Scientist: A loop glutamate stands out at this site, on a Pseudomonas protein with a C-type lysozyme inhibitor domain.

The target is: MRLYGVTLTLLALLGGCVSQPGGAPWTHWVCDGDIDLHWRHVDGAADQVEVRLEATERVYQLNRQEVGSGTFYTDGQLAFHSKGKQGLVYWAQTDELIGRGCKAPGK

The starting nanobody, numbered sequentially, is: QWQLVESGGGLVQAGGSLRLSCTASGFTVSTYTIGWYRQTAGNEREWVAFITASGRIKYADSVKGRFTISRDNAKNTVYLQMNSLKPEDTAVYYCAADRPREFTESWGQGTPVTVSS

Modelled complex:
């Protein structure tokens, strides 16, 4: 009777060891004026990205919205838009620019 | 209709100065990010400077210390003061207003600048 309980516990521990790796790697972009941003797609949420601004600890979780051109993500506070080869980040409530011309560092 | 008109371009000797103007109609320059760009034949437009609605200013490394962007809200105009001009500053200069809610930009027609050696 106790041997079966130990077997089940061992199987549960092995199942726990098969956990998935951490999130996707961060993409680093630099905007005009040497403004850094980092972003990544969220695992299991194909229409969601995470964004970090400069060296801040805050991570913004943004949802994709359908737009006429480019790819647009927002949480109603931060907006992240890509059109053509460049990204644009701004405060959605005021349209205040955070960064433009955001792309992978050229060197 | 949103319009941006650049002026103040011309021919200047190296080491000289020019002031470019970008005058807007149909919108208020202080509520948008206004940028200066330049383009030489066969090349992509290069960002030069911007001023945001809140007054944040940024410059490309190639012009820092030589160029100054400013805004006169009473004239609905953004300026680019270009000092210590070099032959590599020769280009057509454009101003643009970012329109993030429309997912586009509005551009002027450009003003040519030639810096002779």
């Amino acid at each position: 009777m106790r041997l079966y309980g130990v077997t089940l516990t061992l199987l549960a521990l092995l199942g726990g060891c098969v956990s998935q790796p951490g999130g996707a790697p961060w993409t680093h972009w630099v905007c005009d004026g040497d403004i850094d941003l980092h972003w990544r797609h969220v695992d299991g949420a194909a229409d969601q990205v995470e964004v970090r601004l400069e060296a801040t600890e805050r991570v913004y979780q943004l949802n994709r919205q359908e737009v006429g051109s480019g790819t647009f993500y927002t949480d109603g506070q931060l907006a992240f838009h890509s059109k053509g080869k460049q990204g644009l980040v701004y405060w959605a409530q005021t349209d205040e620019l955070i960064g433009r011309g955001c792309k992978a560092p050229g060197k | 209709q949103w319009q941006l008109v650049e002026s103040g371009g011309g021919l200047v000797q190296a080491g000289g100065s020019l002031r470019l103007s970008c005058t807007a109609s149909g919108f208020t320059v202080s509520t948008y990010t206004i940028g200066w760009y330049r383009q030489t034949a066969g090349n992509e437009r290069e960002w030069v400077a911007f001023i945001t609605a809140s007054g944040r200013i940024k410059y490309a490394d190639s012009v820092k210390g030589r160029f100054t962007i400013s805004r006169d809200n009473a004239k609905n105009t953004v300026y680019l003061q270009m000092n210590s001009l070099k032959p590599e500053d020769t280009a057509v200069y454009y101003c643009a207003a970012d329109r993030p809610r429309e997912f586009t930009e509005s551009w002027g027609q450009g003003t040519p600048v030639t810096v002779s050696s």

Colleague: That is target Glu96, facing the binder's CDR2 loop. All structures and outcomes here are predictions, so experiments might show something different.

Scientist: Which way do T33V and F103V together move binding?

Colleague: Sharply downward, in the prediction. In the parent, binder Thr33 rests on target Leu97, and binder Phe103 on target Val67, Phe72 and His81. The new design has no reliable placement, and neither change can be blamed alone.

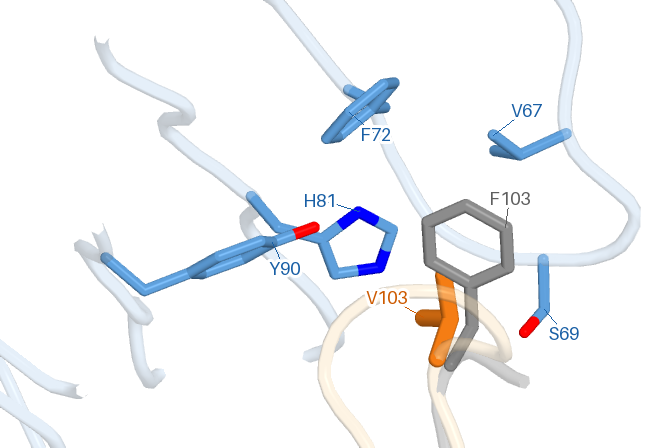
F103V, old side chain gray and new orange, with target Val67, Phe72 and His81 in blue. The close-ups each come from a single predicted structure, whose polar contacts are dashed; the description keeps to bonds found in a majority of the models.

Scientist: Is S54T a stronger binder than the parent?

Colleague: No, it is predicted to be much weaker. Threonine keeps serine's side-chain hydrogen bond to target Glu96 but loses the one from its backbone. Its extra methyl may disturb the loop's fit.

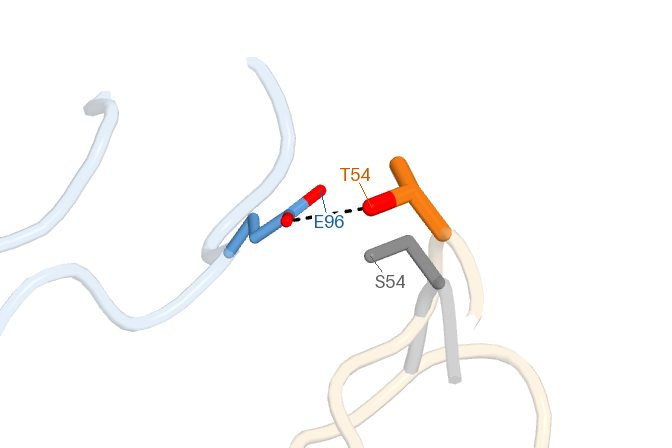
S54T beside target Glu96.

Scientist: Are T52Q and R56K an improvement?

Colleague: No, a large computed regression. Binder residue 52 trades its hydrogen bond to target Glu96 for one to the target's Leu97 backbone, which binder residue 56 releases. The binder's Ser54 backbone bond also disappears.

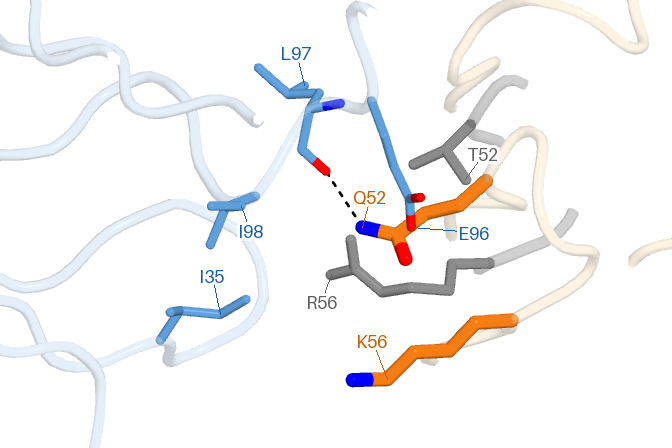
T52Q and R56K near target Glu96, Leu97 and Ile98.

Scientist: What direction does binding take with A53N?

Colleague: Essentially none is predicted. Alanine only grazes target Glu96, while asparagine lies against it and bonds to the target's Thr94 backbone. The added contacts bring no clear benefit, so the parent stays.

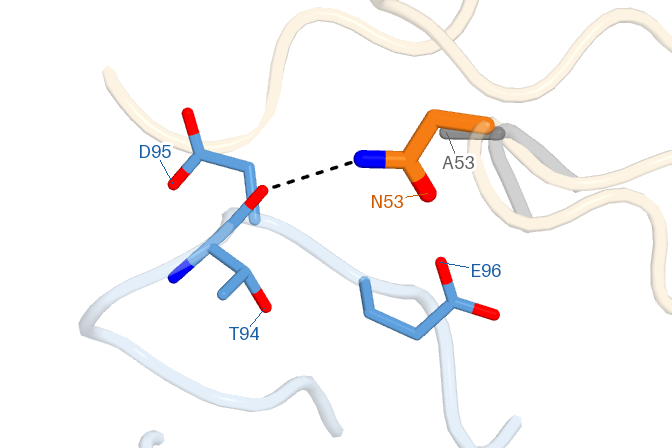
A53N near target Thr94, Asp95 and Glu96.

Scientist: Would R56G with K58N bind better or worse?

Colleague: Far worse, as modelled. Binder Arg56 bonds to the target's Leu97 backbone, and binder Lys58 lies along target Gly33 and Ile35. With both shortened, no dependable complex emerges to inspect.

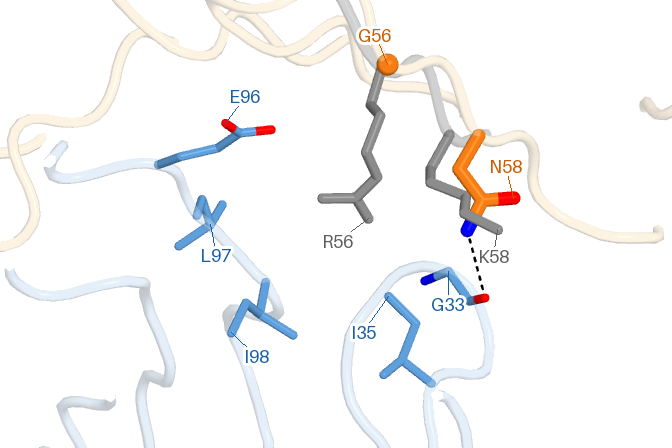
R56G and K58N with target Gly33, Ile35 and Leu97.

Scientist: Hypothetically, would S54H with T104R hurt or help?

Colleague: They are expected to hurt badly. Histidine touches target Glu96 without serine's hydrogen bonds. Binder residue 104 makes no lasting contact either way, so I suspect the histidine, though it isn't tested alone.

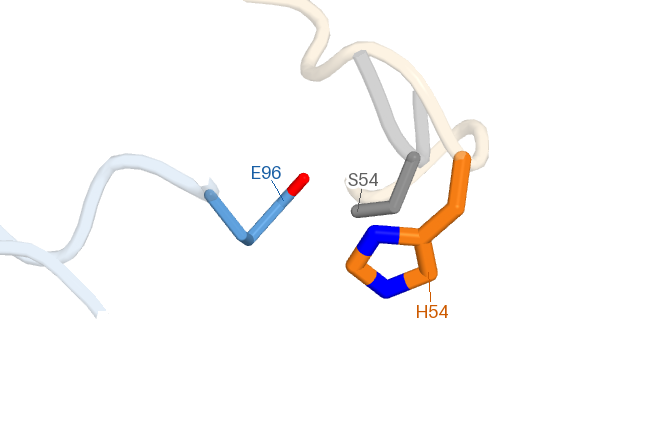
S54H beside target Glu96.

Scientist: Where do T52K and R101H move binding?

Colleague: Downward, by prediction, and the binder shifts position. Lysine bonds to the target's Leu97 backbone instead of its Glu96. Histidine replaces arginine's salt bridge to target Asp95 with a backbone hydrogen bond. Being mostly neutral, it probably suits that acid less.

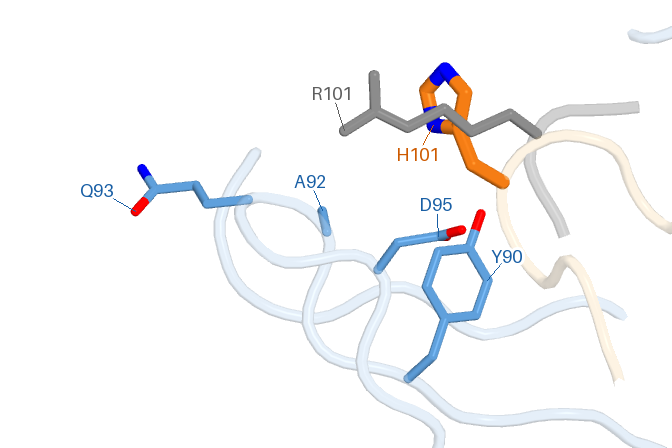
R101H near target Gln93 and Asp95.

Scientist: Is R56K alone any stronger?

Colleague: No, it is modelled as far weaker. The bond to the target's Leu97 backbone goes, and lysine finds no stable partner. Charge is conserved, so arginine's reach and broad hydrogen-bonding tip seem to matter.

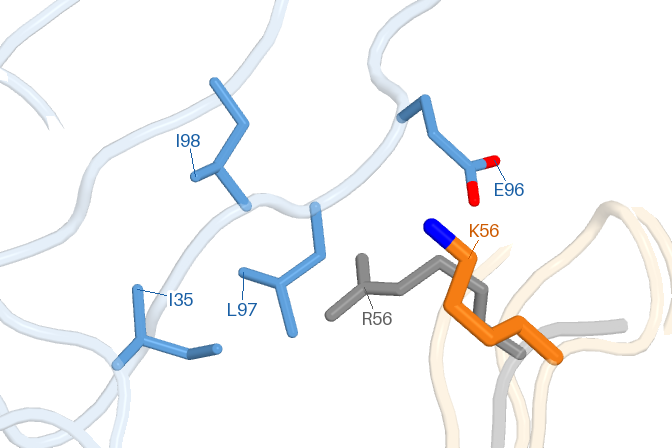
R56K near target Leu97 and Ile98.

Scientist: Does A53R improve binding?

Colleague: Yes, a predicted improvement, and it becomes the parent. Where alanine hardly makes contact, arginine reaches the target's Thr94 backbone, and its own backbone bonds to target Glu96. Asparagine also reaches Thr94 without benefit, so the Glu96 bond may be the difference.

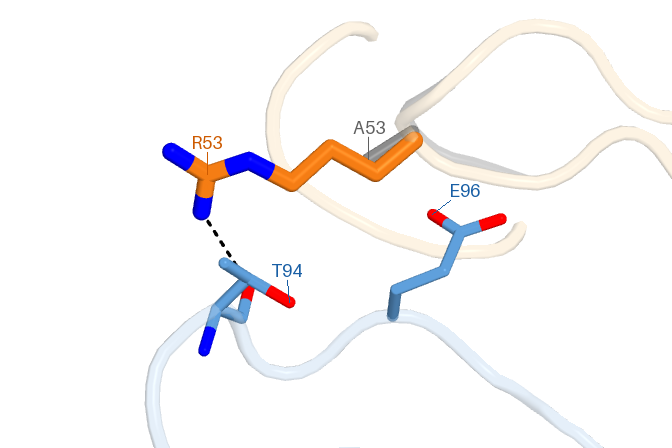
A53R with target Thr94 and Glu96.

Scientist: And the direction for P100V with F103Y?

Colleague: Upward: computed binding improves, and both are carried forward. Valine keeps proline's packing against target Tyr90 and Asp95 and adds target Leu88, though a backbone bond to Tyr90 goes. The binder's aromatic ring stays on target His81 but exchanges the target's Val67 and Phe72 for Lys83 and Leu88. Covering that nonpolar leucine may help, but neither change is isolated.

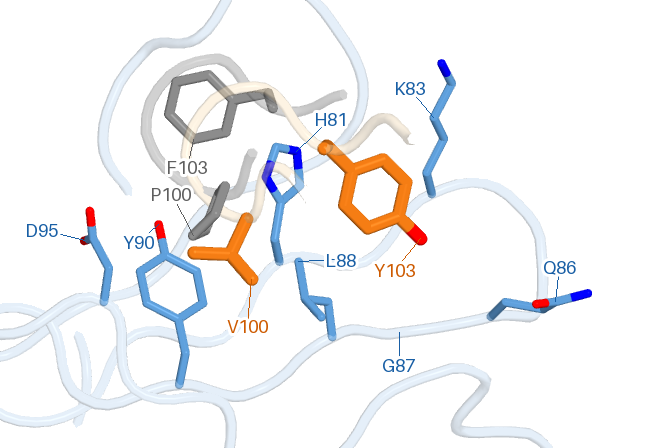
P100V and F103Y with target His81, Lys83, Leu88 and Tyr90.

Scientist: Would S54R with R101Y bind better or worse than this parent?

Colleague: Much worse, the prediction says. They replace the serine bonded to target Glu96 and the arginine paired with target Asp95. The resulting arrangement is too uncertain to explain further.

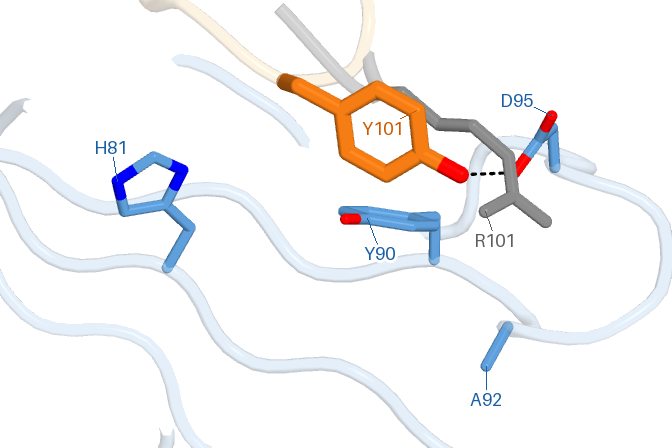
R101Y with target Tyr90, Ala92 and Asp95.

Scientist: Might T52R with E105Q make things worse or better?

Colleague: Far worse, as computed. Arginine drops threonine's bond to target Glu96 and takes over the target's Leu97 and Ile98 backbone from binder Arg56. Glutamine, being uncharged, reduces a salt bridge with target Arg100 to simple contact. Either could be costly.

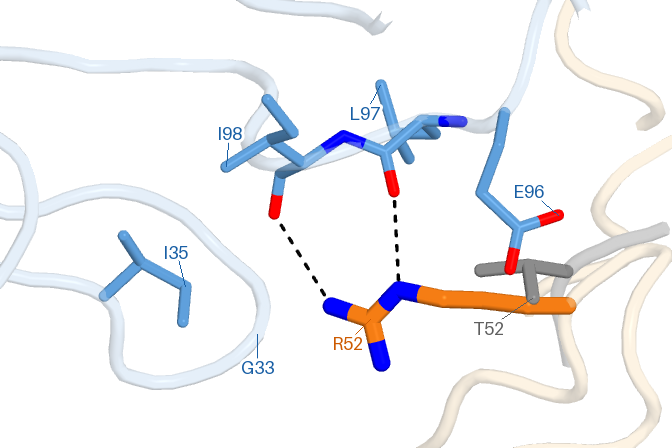
T52R near target Glu96, Leu97 and Ile98.

Scientist: Which way do F50L and S54N take binding?

Colleague: Steeply downward, in the model. Phenylalanine lies against target Asp32, Leu97 and Arg100, whereas leucine scarcely reaches the surface. Asparagine loses serine's hold on target Glu96, and binder Thr52 and Arg56 lose their hydrogen bonds too.

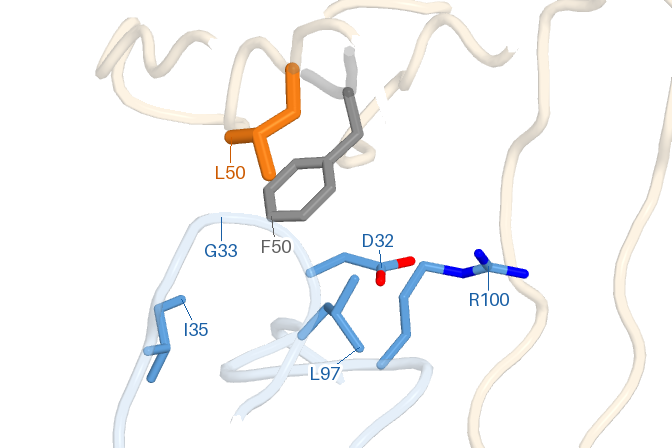
F50L near target Asp32, Leu97 and Arg100.

Scientist: Is K58N by itself stronger than the parent?

Colleague: No, much weaker by prediction. Asparagine gains a bond to the target's Gly33 backbone but loses lysine's contact with target Ile35. Lysine's long hydrocarbon stem probably suits that nonpolar neighbour better.

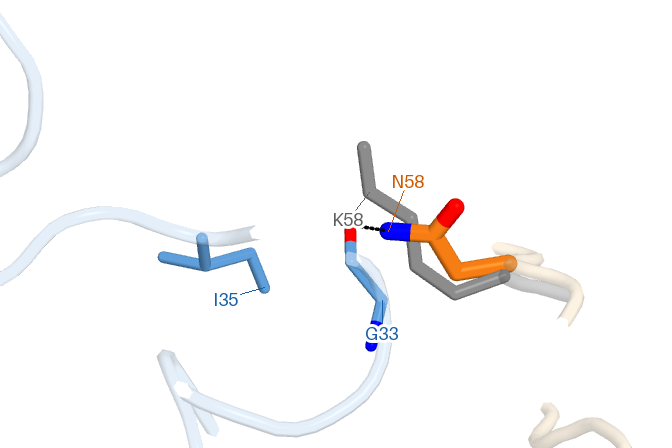
K58N with target Gly33 and Ile35.

Scientist: Is R53I with S54N an improvement?

Colleague: Yes, predicted binding improves, and both are kept. Isoleucine gives up the bond to target Thr94, settles against target Asp95 and makes a backbone bond to target Glu96, which the parent's arginine now only touches. Asparagine loses serine's side-chain bond to Glu96 but keeps the backbone one, unlike in the F50L design. Its fit apparently depends on its neighbours.

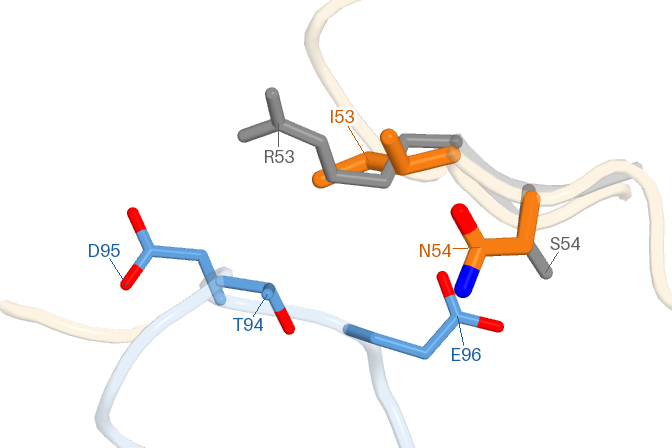
R53I and S54N with target Thr94, Asp95 and Glu96.

Scientist: For T52N, what is the direction?

Colleague: Downward: modelled binding deteriorates greatly. Threonine bonds to and presses against target Glu96, while asparagine merely brushes it. The backbone bonds from binder Ile53 and Asn54 vanish as well, suggesting that threonine positions the loop.

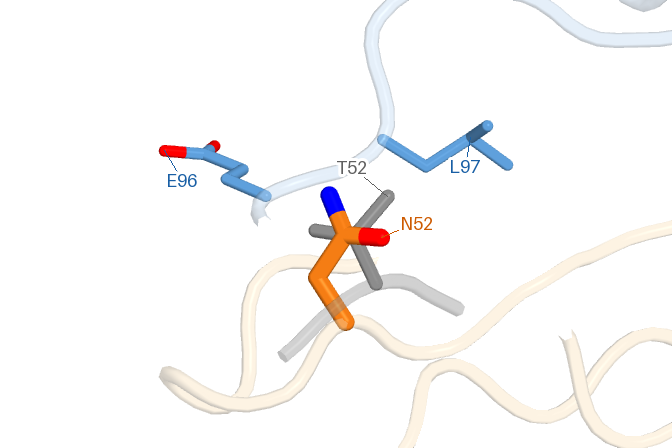
T52N near target Glu96 and Leu97.

Scientist: Would F50D make the binder worse or better?

Colleague: Much worse is the expectation. The ring's contacts with target Leu97 and Arg100 go, and aspartate forms nothing durable, even with that arginine nearby. As with leucine, the missing aromatic surface may be responsible.

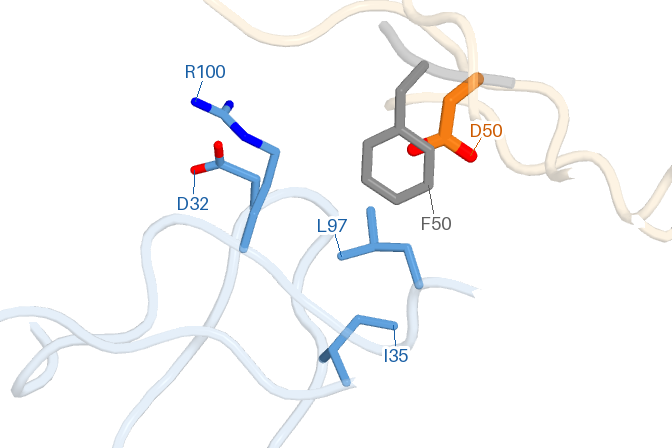
F50D near target Asp32, Leu97 and Arg100.

Scientist: Which design is best overall?

Colleague: The one carrying A53I, S54N, P100V and F103Y, predicted to bind far better than the start: QWQLVESGGGLVQAGGSLRLSCTASGFTVSTYTIGWYRQTAGNEREWVAFITINGRIKYADSVKGRFTISRDNAKNTVYLQMNSLKPEDTAVYYCAADRVREYTESWGQGTPVTVSS

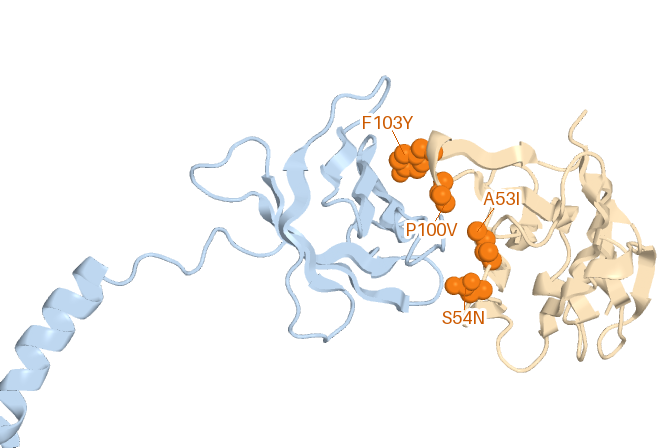
The final complex, with the target pale blue, the binder pale orange and the changed side chains as orange spheres.

Scientist: So what does this target want?

Colleague: The predictions favor a CDR2 whose backbone bonds to target Glu96, with the binder's small Thr52 beside Ile53 and Asn54. They also favor an aromatic ring at binder position 50 against target Leu97, arginine at 56 to reach the target backbone, and a long lysine at 58 along target Ile35.

In CDR3, they favor Val100 and Tyr103 together over target Leu88. The best design also retains complementary charges: binder Arg101 with target Asp95, and binder Asp98 and Glu105 with target Arg100, though none is tested alone.

They disfavor longer side chains at binder position 52, smaller ones at 50, 56 or 58, and changes that break the backbone bond from 54. Even conservative swaps such as S54T and R56K carry a large predicted cost.